# Redesigning a minibinder for a thioredoxin domain-containing protein

The target is a thioredoxin domain-containing protein from Burkholderiales.

Target sequence: MTAAPSSSSHDPGWQAICLCAEWCGVCREWEGVFETLSRSFPQVRFDWVDVEDEADALGELDIETFPTLLVAHGDRACFFGAVEPSSTQVSRLLDRLLADPHARRSESTEGHLLLHRLRASVLPKR

Starting binder sequence: RYYYIMRRFLEELARRVSGREYRKFRLMFKFFKRYRREGDYRYARDIFDAFRDRARRYLRRLQ

Computed backbone of the complex, before any changes:
Amino acid sequence: MTAAPSSSSHDPGWQAICLCAEWCGVCREWEGVFETLSRSFPQVRFDWVDVEDEADALGELDIETFPTLLVAHGDRACFFGAVEPSSTQVSRLLDRLLADPHARRSESTEGHLLLHRLRASVLPKR
Amino acid sequence: RYYYIMRRFLEELARRVSGREYRKFRLMFKFFKRYRREGDYRYARDIFDAFRDRARRYLRRLQ
Repeated sequence: MTAAPSSSSHDPGWQAICLCAEWCGVCREWEGVFETLSRSFPQVRFDWVDVEDEADALGELDIETFPTLLVAHGDRACFFGAVEPSSTQVSRLLDRLLADPHARRSESTEGHLLLHRLRASVLPKR
Repeated sequence: RYYYIMRRFLEELARRVSGREYRKFRLMFKFFKRYRREGDYRYARDIFDAFRDRARRYLRRLQ
């Protein structure tokens, strides 16, 4: 009776990728908060990407501020944009996306392309 | 002052480093300008220090 028979692999996975840079003070202050936040969302894989390490994946994409968040459900980029470095504000965003995974309102072509490039280079494929 | 110093480094770096590396320096400069404009001078200074140290390392390789 040590084996658990119940497991599900049918649901697309959720991933939240934070884009930041080590030389940015906002990012250094946010990193610990982002890591702590991940514990409130165990159904979401949280990843931290330094934009200098992944400059090729970013290509000509213009990141206007830090932190910038890319949220994916399966292969679909559900959100790509700047966020306040606030646990409350990011929690509200994630709650909204998780509640309506098929909404098209926040979908981003740029986010979709970035997601695939990051998964091809440094992040686990899902 | 820091602004002018960074612009001088960028002009020299444009001739000496790959386009990929040059874009990294340009990104640092963009955020330096943003923080300075917003009055966040400590953040701007931190970026300047990182930029300068990295630029010096790159340019030191070329005598």

All structures and binding outcomes here are computer predictions, not measurements.

## Design 1: Lys30 to Glu, Tyr35 to Glu

In the starting binder, our first parent sequence, both residues sit on helix 2. Lys30 forms a salt bridge with target Asp62 and a hydrogen bond to the backbone of Ile63, while Tyr35 rests against target Cys24 and Val26.

Relative to the parent sequence, the glutamates are predicted to be detrimental to binding. No reliable bound arrangement emerges. Glu30 may repel target Asp62, though losing the tyrosine could matter just as much.

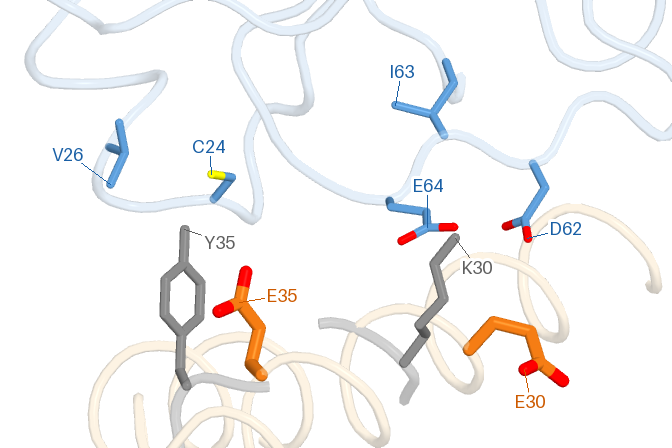
Lys30 to Glu and Tyr35 to Glu, with old side chains gray, new ones orange, and target Cys24, Val26, Asp62, Ile63 and Glu64 blue. These views use one predicted model apiece and draw its polar contacts as dashes; the text follows the consensus of the predictions, so the two can differ.

## Design 2: Arg20 to Tyr, Lys30 to Leu, Ile47 to Leu

On helix 2, Arg20 pairs with target Asp56 and Lys30 with target Asp62. Ile47, on helix 3, touches target Trp23.

The predicted outcome, compared with the parent sequence, is a loss. The binder's placement becomes uncertain. Removing positive partners for the target's aspartates is a plausible cause, but the reshaped side chain at 47 may contribute.

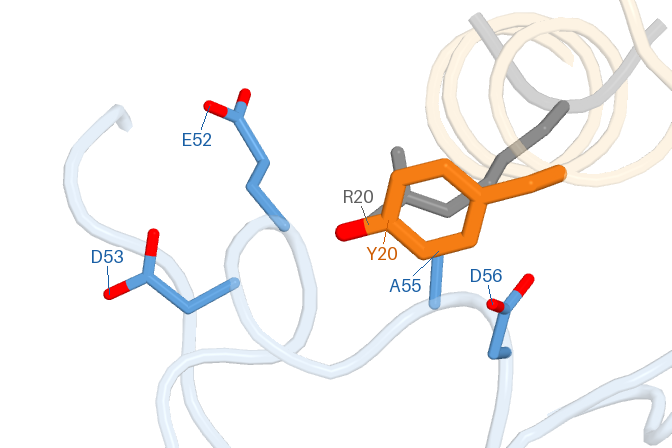
Arg20 to Tyr, with target Glu52, Asp53, Ala55 and Asp56.

## Design 3: Tyr41 to His

Tyr41 sits on helix 3 and makes no lasting contact with the target. After the change to histidine, the computed affinity is about the same.

His41 also stays out of the interface, which probably explains the tolerance. Binder Arg34 picks up contacts with target Glu64 and Thr65 without a clear benefit, and the change is not kept.

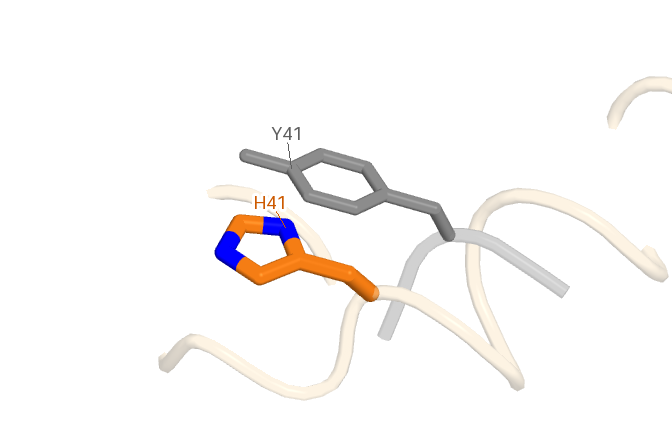
Tyr41 to His, with no target residue close enough to draw.

## Design 4: Tyr43 to Phe

Tyr43, on helix 3, lies against target Gly25, Val26 and Glu29, and hydrogen bonds to that glutamate. Predicted affinity following the change turns out lower.

The model cannot place this variant with confidence. Phenylalanine lacks only the hydroxyl of tyrosine, which suggests that a tip able to donate a hydrogen bond is useful here.

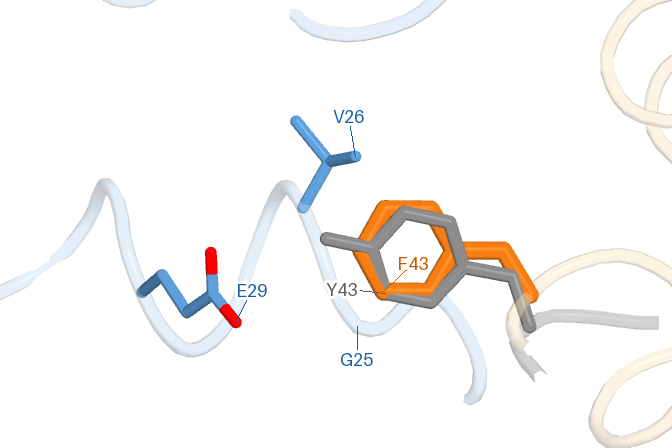
Tyr43 to Phe, with target Gly25, Val26 and Glu29.

## Design 5: Tyr35 to Val

This time binder Tyr35, which touches target Cys24 and Val26, changes alone. With valine present, modelled binding appears diminished.

There is no dependable structure to inspect. Valine may be too short to reach the target, and its branching next to the backbone is generally a poor fit for a helix.

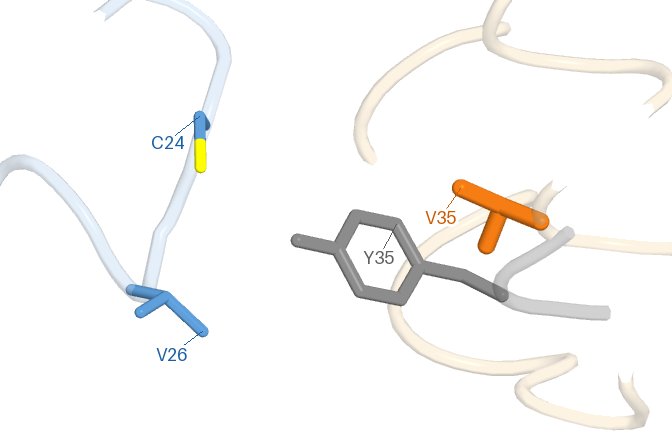
Tyr35 to Val, with target Cys24 and Val26.

## Design 6: Phe31 to Met

Phe31, on helix 2, nestles among target Trp23, Thr65 and Phe66. Methionine in its place is expected to harm binding relative to the parent sequence.

No convincing complex is predicted. A flat, rigid ring probably suits these aromatic neighbors better than a flexible chain, even a hydrophobic one.

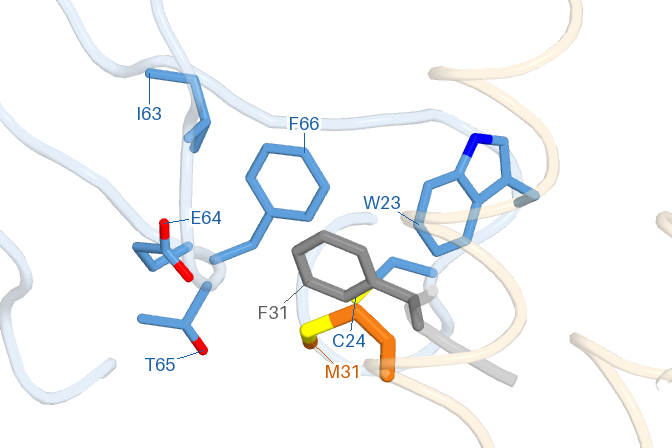
Phe31 to Met, with target residues including Trp23, Thr65 and Phe66.

## Design 7: Lys30 to Phe, Asp46 to Gln, Arg54 to His

Each original residue forms a salt bridge: Lys30 with target Asp62 and, from helix 3, Asp46 with target Arg28 and Arg54 with target Glu52.

Against the parent sequence, the computed result is a loss. The binding geometry is unresolved. Weaker charge pairing is a reasonable explanation, although no single change can be blamed.

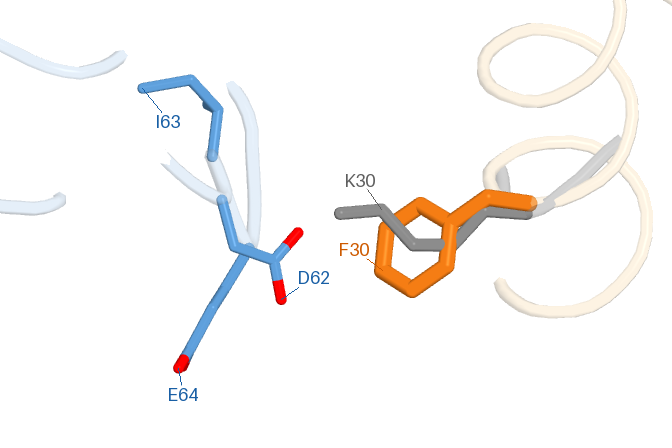
Lys30 to Phe, with the variant overlaid on the earlier design's pose beside target Asp62, Ile63 and Glu64.

## Design 8: Leu27 to Ile, Met28 to Leu, Tyr43 to Ile

Leu27 and Met28, on helix 2, both press against target Trp23. Binder Tyr43 meets target Gly25, Val26 and Glu29.

After these changes, the predicted affinity is lower. The new contacts cannot be assigned reliably. Like phenylalanine, isoleucine leaves position 43 without a polar tip, and the other changes may disturb the fit around the tryptophan.

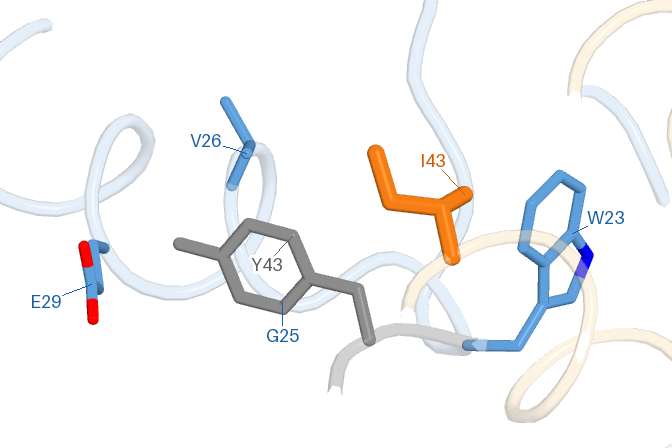
Tyr43 to Ile, with target Trp23, Gly25, Val26 and Glu29.

## Design 9: Leu27 to Ile, Met28 to Tyr

Here the same neighbors of target Trp23 change while binder Tyr43 stays. Computed affinity turns out lower, so the starting binder remains the parent sequence.

Again the binder finds no well-defined position. Packing around the tryptophan may depend on shape, with either the branching of Ile27 or the bulk of Tyr28 getting in the way.

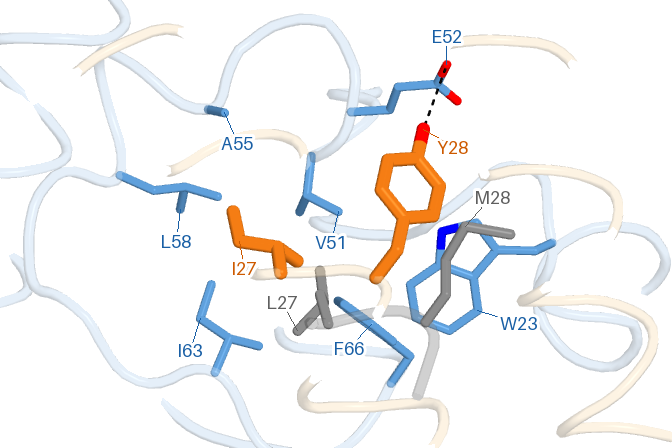
Leu27 to Ile and Met28 to Tyr, with target residues including Trp23, Glu52 and Phe66.

## Design 10: Arg7 to Glu, Glu38 to Arg

Neither Arg7 on helix 1 nor Glu38 on helix 2 touches the target consistently. With both charges reversed, predicted binding appears enhanced, and this becomes the parent sequence.

Arg38 now reaches target Thr65, while Glu7 stays off the interface. Binder Phe31 gains contact with target Ile63, and Tyr35 trades its contact with target Val26 for a hydrogen bond to the Phe66 backbone. A positive residue at 38 plausibly suits the acidic target loop carrying Asp62 and Glu64, though Glu7 may also help.

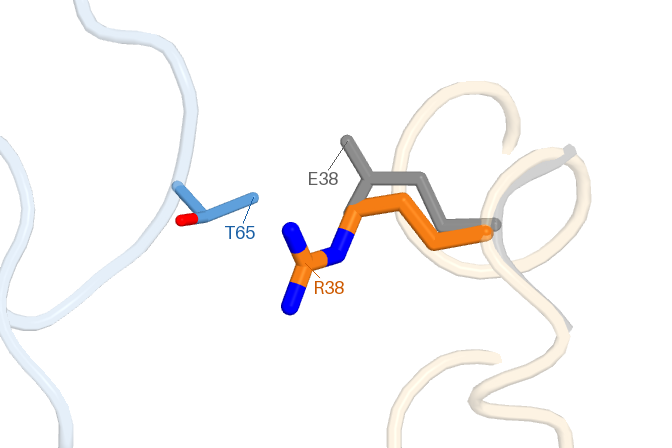
Glu38 to Arg near target Thr65, with the old binder overlaid on the new pose.

## Design 11: Lys24 to Asn, Arg38 to Asn

On helix 2, Lys24 leans on target Glu52 and Arg38 on target Thr65. Compared with the new parent sequence, the modelled outcome is a loss.

Asn24 keeps the packing and adds hydrogen bonds to target Trp23 and Glu52, and binder Arg34 pairs with target Glu64. Asn38, however, loses touch with the target. The added bonds apparently do not make up for the lost reach and positive charge.

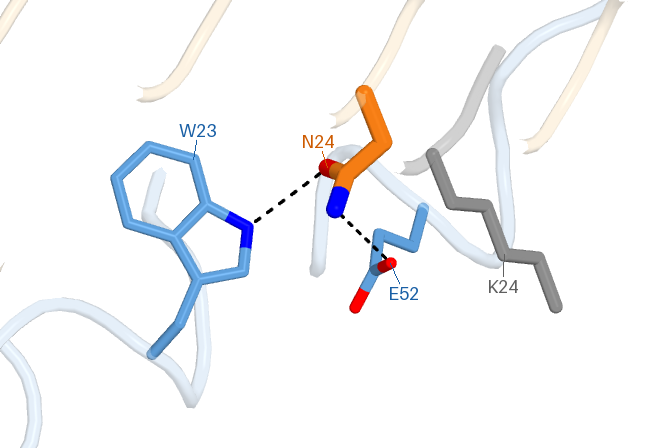
Lys24 to Asn, with target Trp23 and Glu52.

## Design 12: Arg38 to Lys, Asp46 to Ala

In the parent sequence, Arg38 contacts target Thr65, and Asp46 only grazes target Trp23 and Gly25. After the two changes, the expected affinity is far lower.

No trustworthy complex is available to explain so large a drop. Lysine keeps the charge but lacks arginine's broad hydrogen-bonding end, which may matter. Asp46 could also be more important than its light contacts suggest.

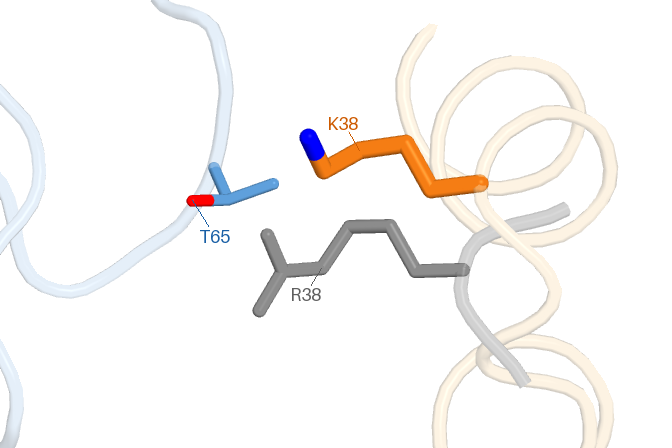
Arg38 to Lys, with target Thr65.

## Design 13: Tyr43 to Arg

In the current parent sequence, Tyr43 rests on target Val26 without its original bond to Glu29. Predicted affinity with arginine turns out higher, and the change is carried forward.

Arg43 still touches Val26 and adds a hydrogen bond to the backbone of target Phe66. Binder Tyr35 gains a hydrogen bond to target Thr65 and leaves Cys24, while binder Phe31 loses contact with Thr65. Arginine likely works by combining a long stem for packing with the donor tip that phenylalanine and isoleucine lack.

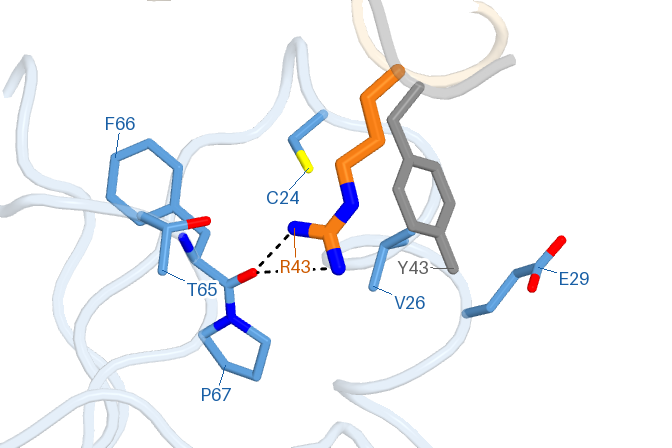
Tyr43 to Arg, with target residues including Val26, Glu29 and Phe66.

## Design 14: Arg1 to Ser

Arg1, at the binder's N-terminus, has no stable contact with the target. In the presence of serine, computed binding appears stronger, and Ser1 joins the parent sequence.

Serine makes no stable contact either, so the interface does not explain this gain.

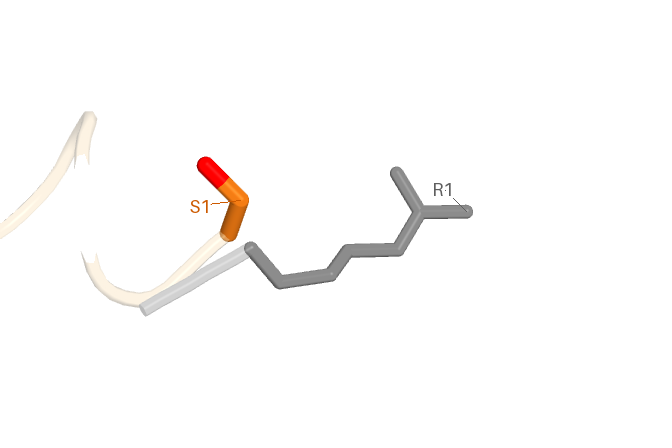
Arg1 to Ser, with no target residue near enough to show.

## Design 15: Phe31 to Tyr

Binder Phe31 now sits against target Trp23, Ile63 and Phe66. Relative to the parent sequence, tyrosine is predicted to be roughly neutral, and the parent stays as it is.

Tyr31 preserves the ring contacts and hydrogen bonds to the backbone of Ile63. Meanwhile, binder Tyr35 loses its hydrogen bond to target Thr65, and Arg38 shifts its packing from target Glu64 to Thr65. These effects may cancel.

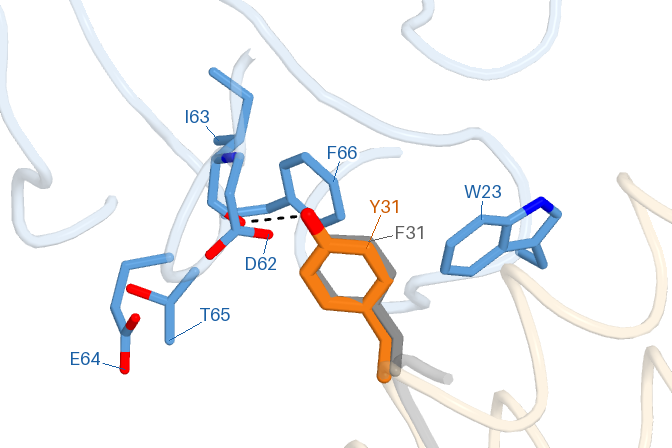
Phe31 to Tyr, with target residues including Trp23, Ile63 and Phe66.

## Design 16: Ile5 to Glu, Glu21 to Met, Phe31 to Tyr

Ile5 on helix 1 and Glu21 on helix 2 lack persistent target contacts, while Phe31 meets target Trp23, Ile63 and Phe66. The predicted outcome against the parent sequence is a gain, and all three changes are kept.

Tyr31 again retains the packing and bonds to the Ile63 backbone, while Glu5 and Met21 remain outside the interface. Since tyrosine alone is about neutral, the gain seems to need one or both of the other changes, for reasons the contacts do not reveal.

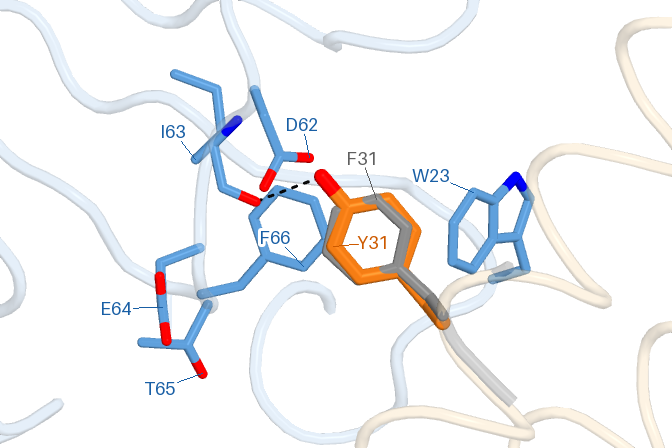
Phe31 to Tyr, with target Trp23 and the stretch from Asp62 to Phe66.

## Design 17: Lys24 to Leu, Tyr35 to Phe, Arg38 to Tyr

Along helix 2, Lys24 touches target Glu52, Tyr35 hydrogen bonds to target Thr65 and the Phe66 backbone, and Arg38 forms a salt bridge with target Glu64. After these changes, the modelled affinity is lower.

The binder shifts. Leu24 still touches Glu52, Phe35 moves to target Cys24 and Val26, and Tyr38 has no steady partner. Binder Arg23 and Leu27 gain contacts with the target's acidic loop, but Lys30 loses its salt bridge and Tyr31 its backbone hydrogen bond. The replaced polar groups probably help hold helix 2 in register.

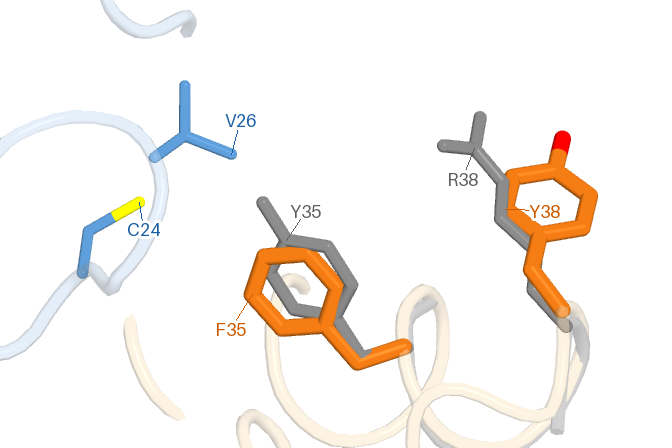
Tyr35 to Phe and Arg38 to Tyr, with target Cys24 and Val26 and the old binder overlaid on the new pose.

## Design 18: Glu11 to Arg, Lys33 to Arg

Glu11 on helix 1 and Lys33 on helix 2 have no regular partners on the target. With arginine at both, predicted binding appears essentially unaffected, and neither change is kept.

The new side chains also stay off the interface, probably explaining the similar result. Elsewhere, binder Tyr35 loses its hydrogen bond to target Thr65, and Arg38 packs against that threonine instead of target Glu64.

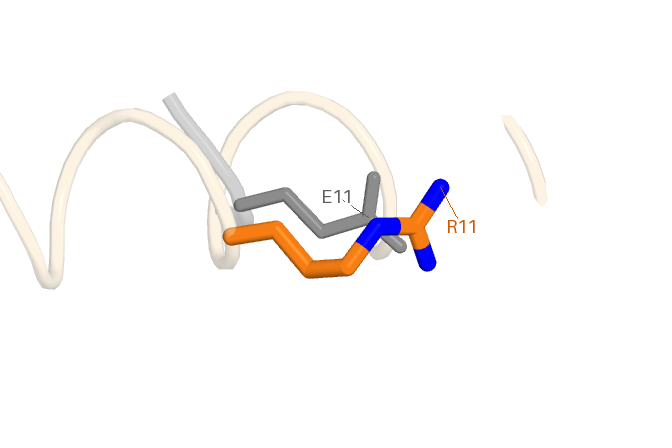
Glu11 to Arg, with no target residue within drawing range.

## The final sequence and what the target wants

The best overall is design 16, predicted to bind far better than the start. It carries Arg1 to Ser, Ile5 to Glu, Arg7 to Glu, Glu21 to Met, Phe31 to Tyr, Glu38 to Arg and Tyr43 to Arg.

Final binder sequence: SYYYEMERFLEELARRVSGRMYRKFRLMFKYFKRYRRRGDYRRARDIFDAFRDRARRYLRRLQ

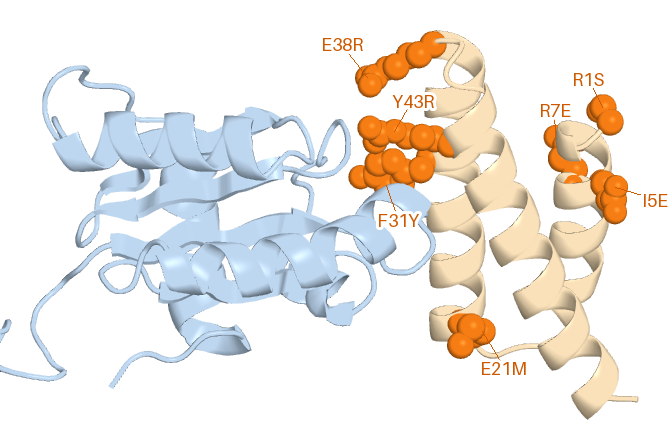
The final complex, with the target pale blue, the binder pale orange, and side chains that differ from the start as orange spheres.

The predictions favor a close hydrophobic fit around target Trp23, supplied by binder Leu27, Met28, Tyr31, Ile47 and Ala50. Position 31, which also meets target Ile63 and Phe66, does best with an aromatic ring, either phenylalanine or tyrosine.

Around that patch, they favor long, positive side chains and hydrogen bond donors. Binder Lys30 and Arg34 pair with target Asp62, Arg38 with target Glu64, and Arg54 with target Glu52, which binder Lys24 also touches. Tyrosine at 35 and arginine at 43 both bond to the backbone of target Phe66.

The predictions argue against a small side chain at 35, a purely hydrophobic one at 43, and reshaping 27 and 28 together. Designs that replace Lys24, Lys30, Arg38 or Arg54 also fare worse, although always alongside other changes, so the case for each of those residues is less certain.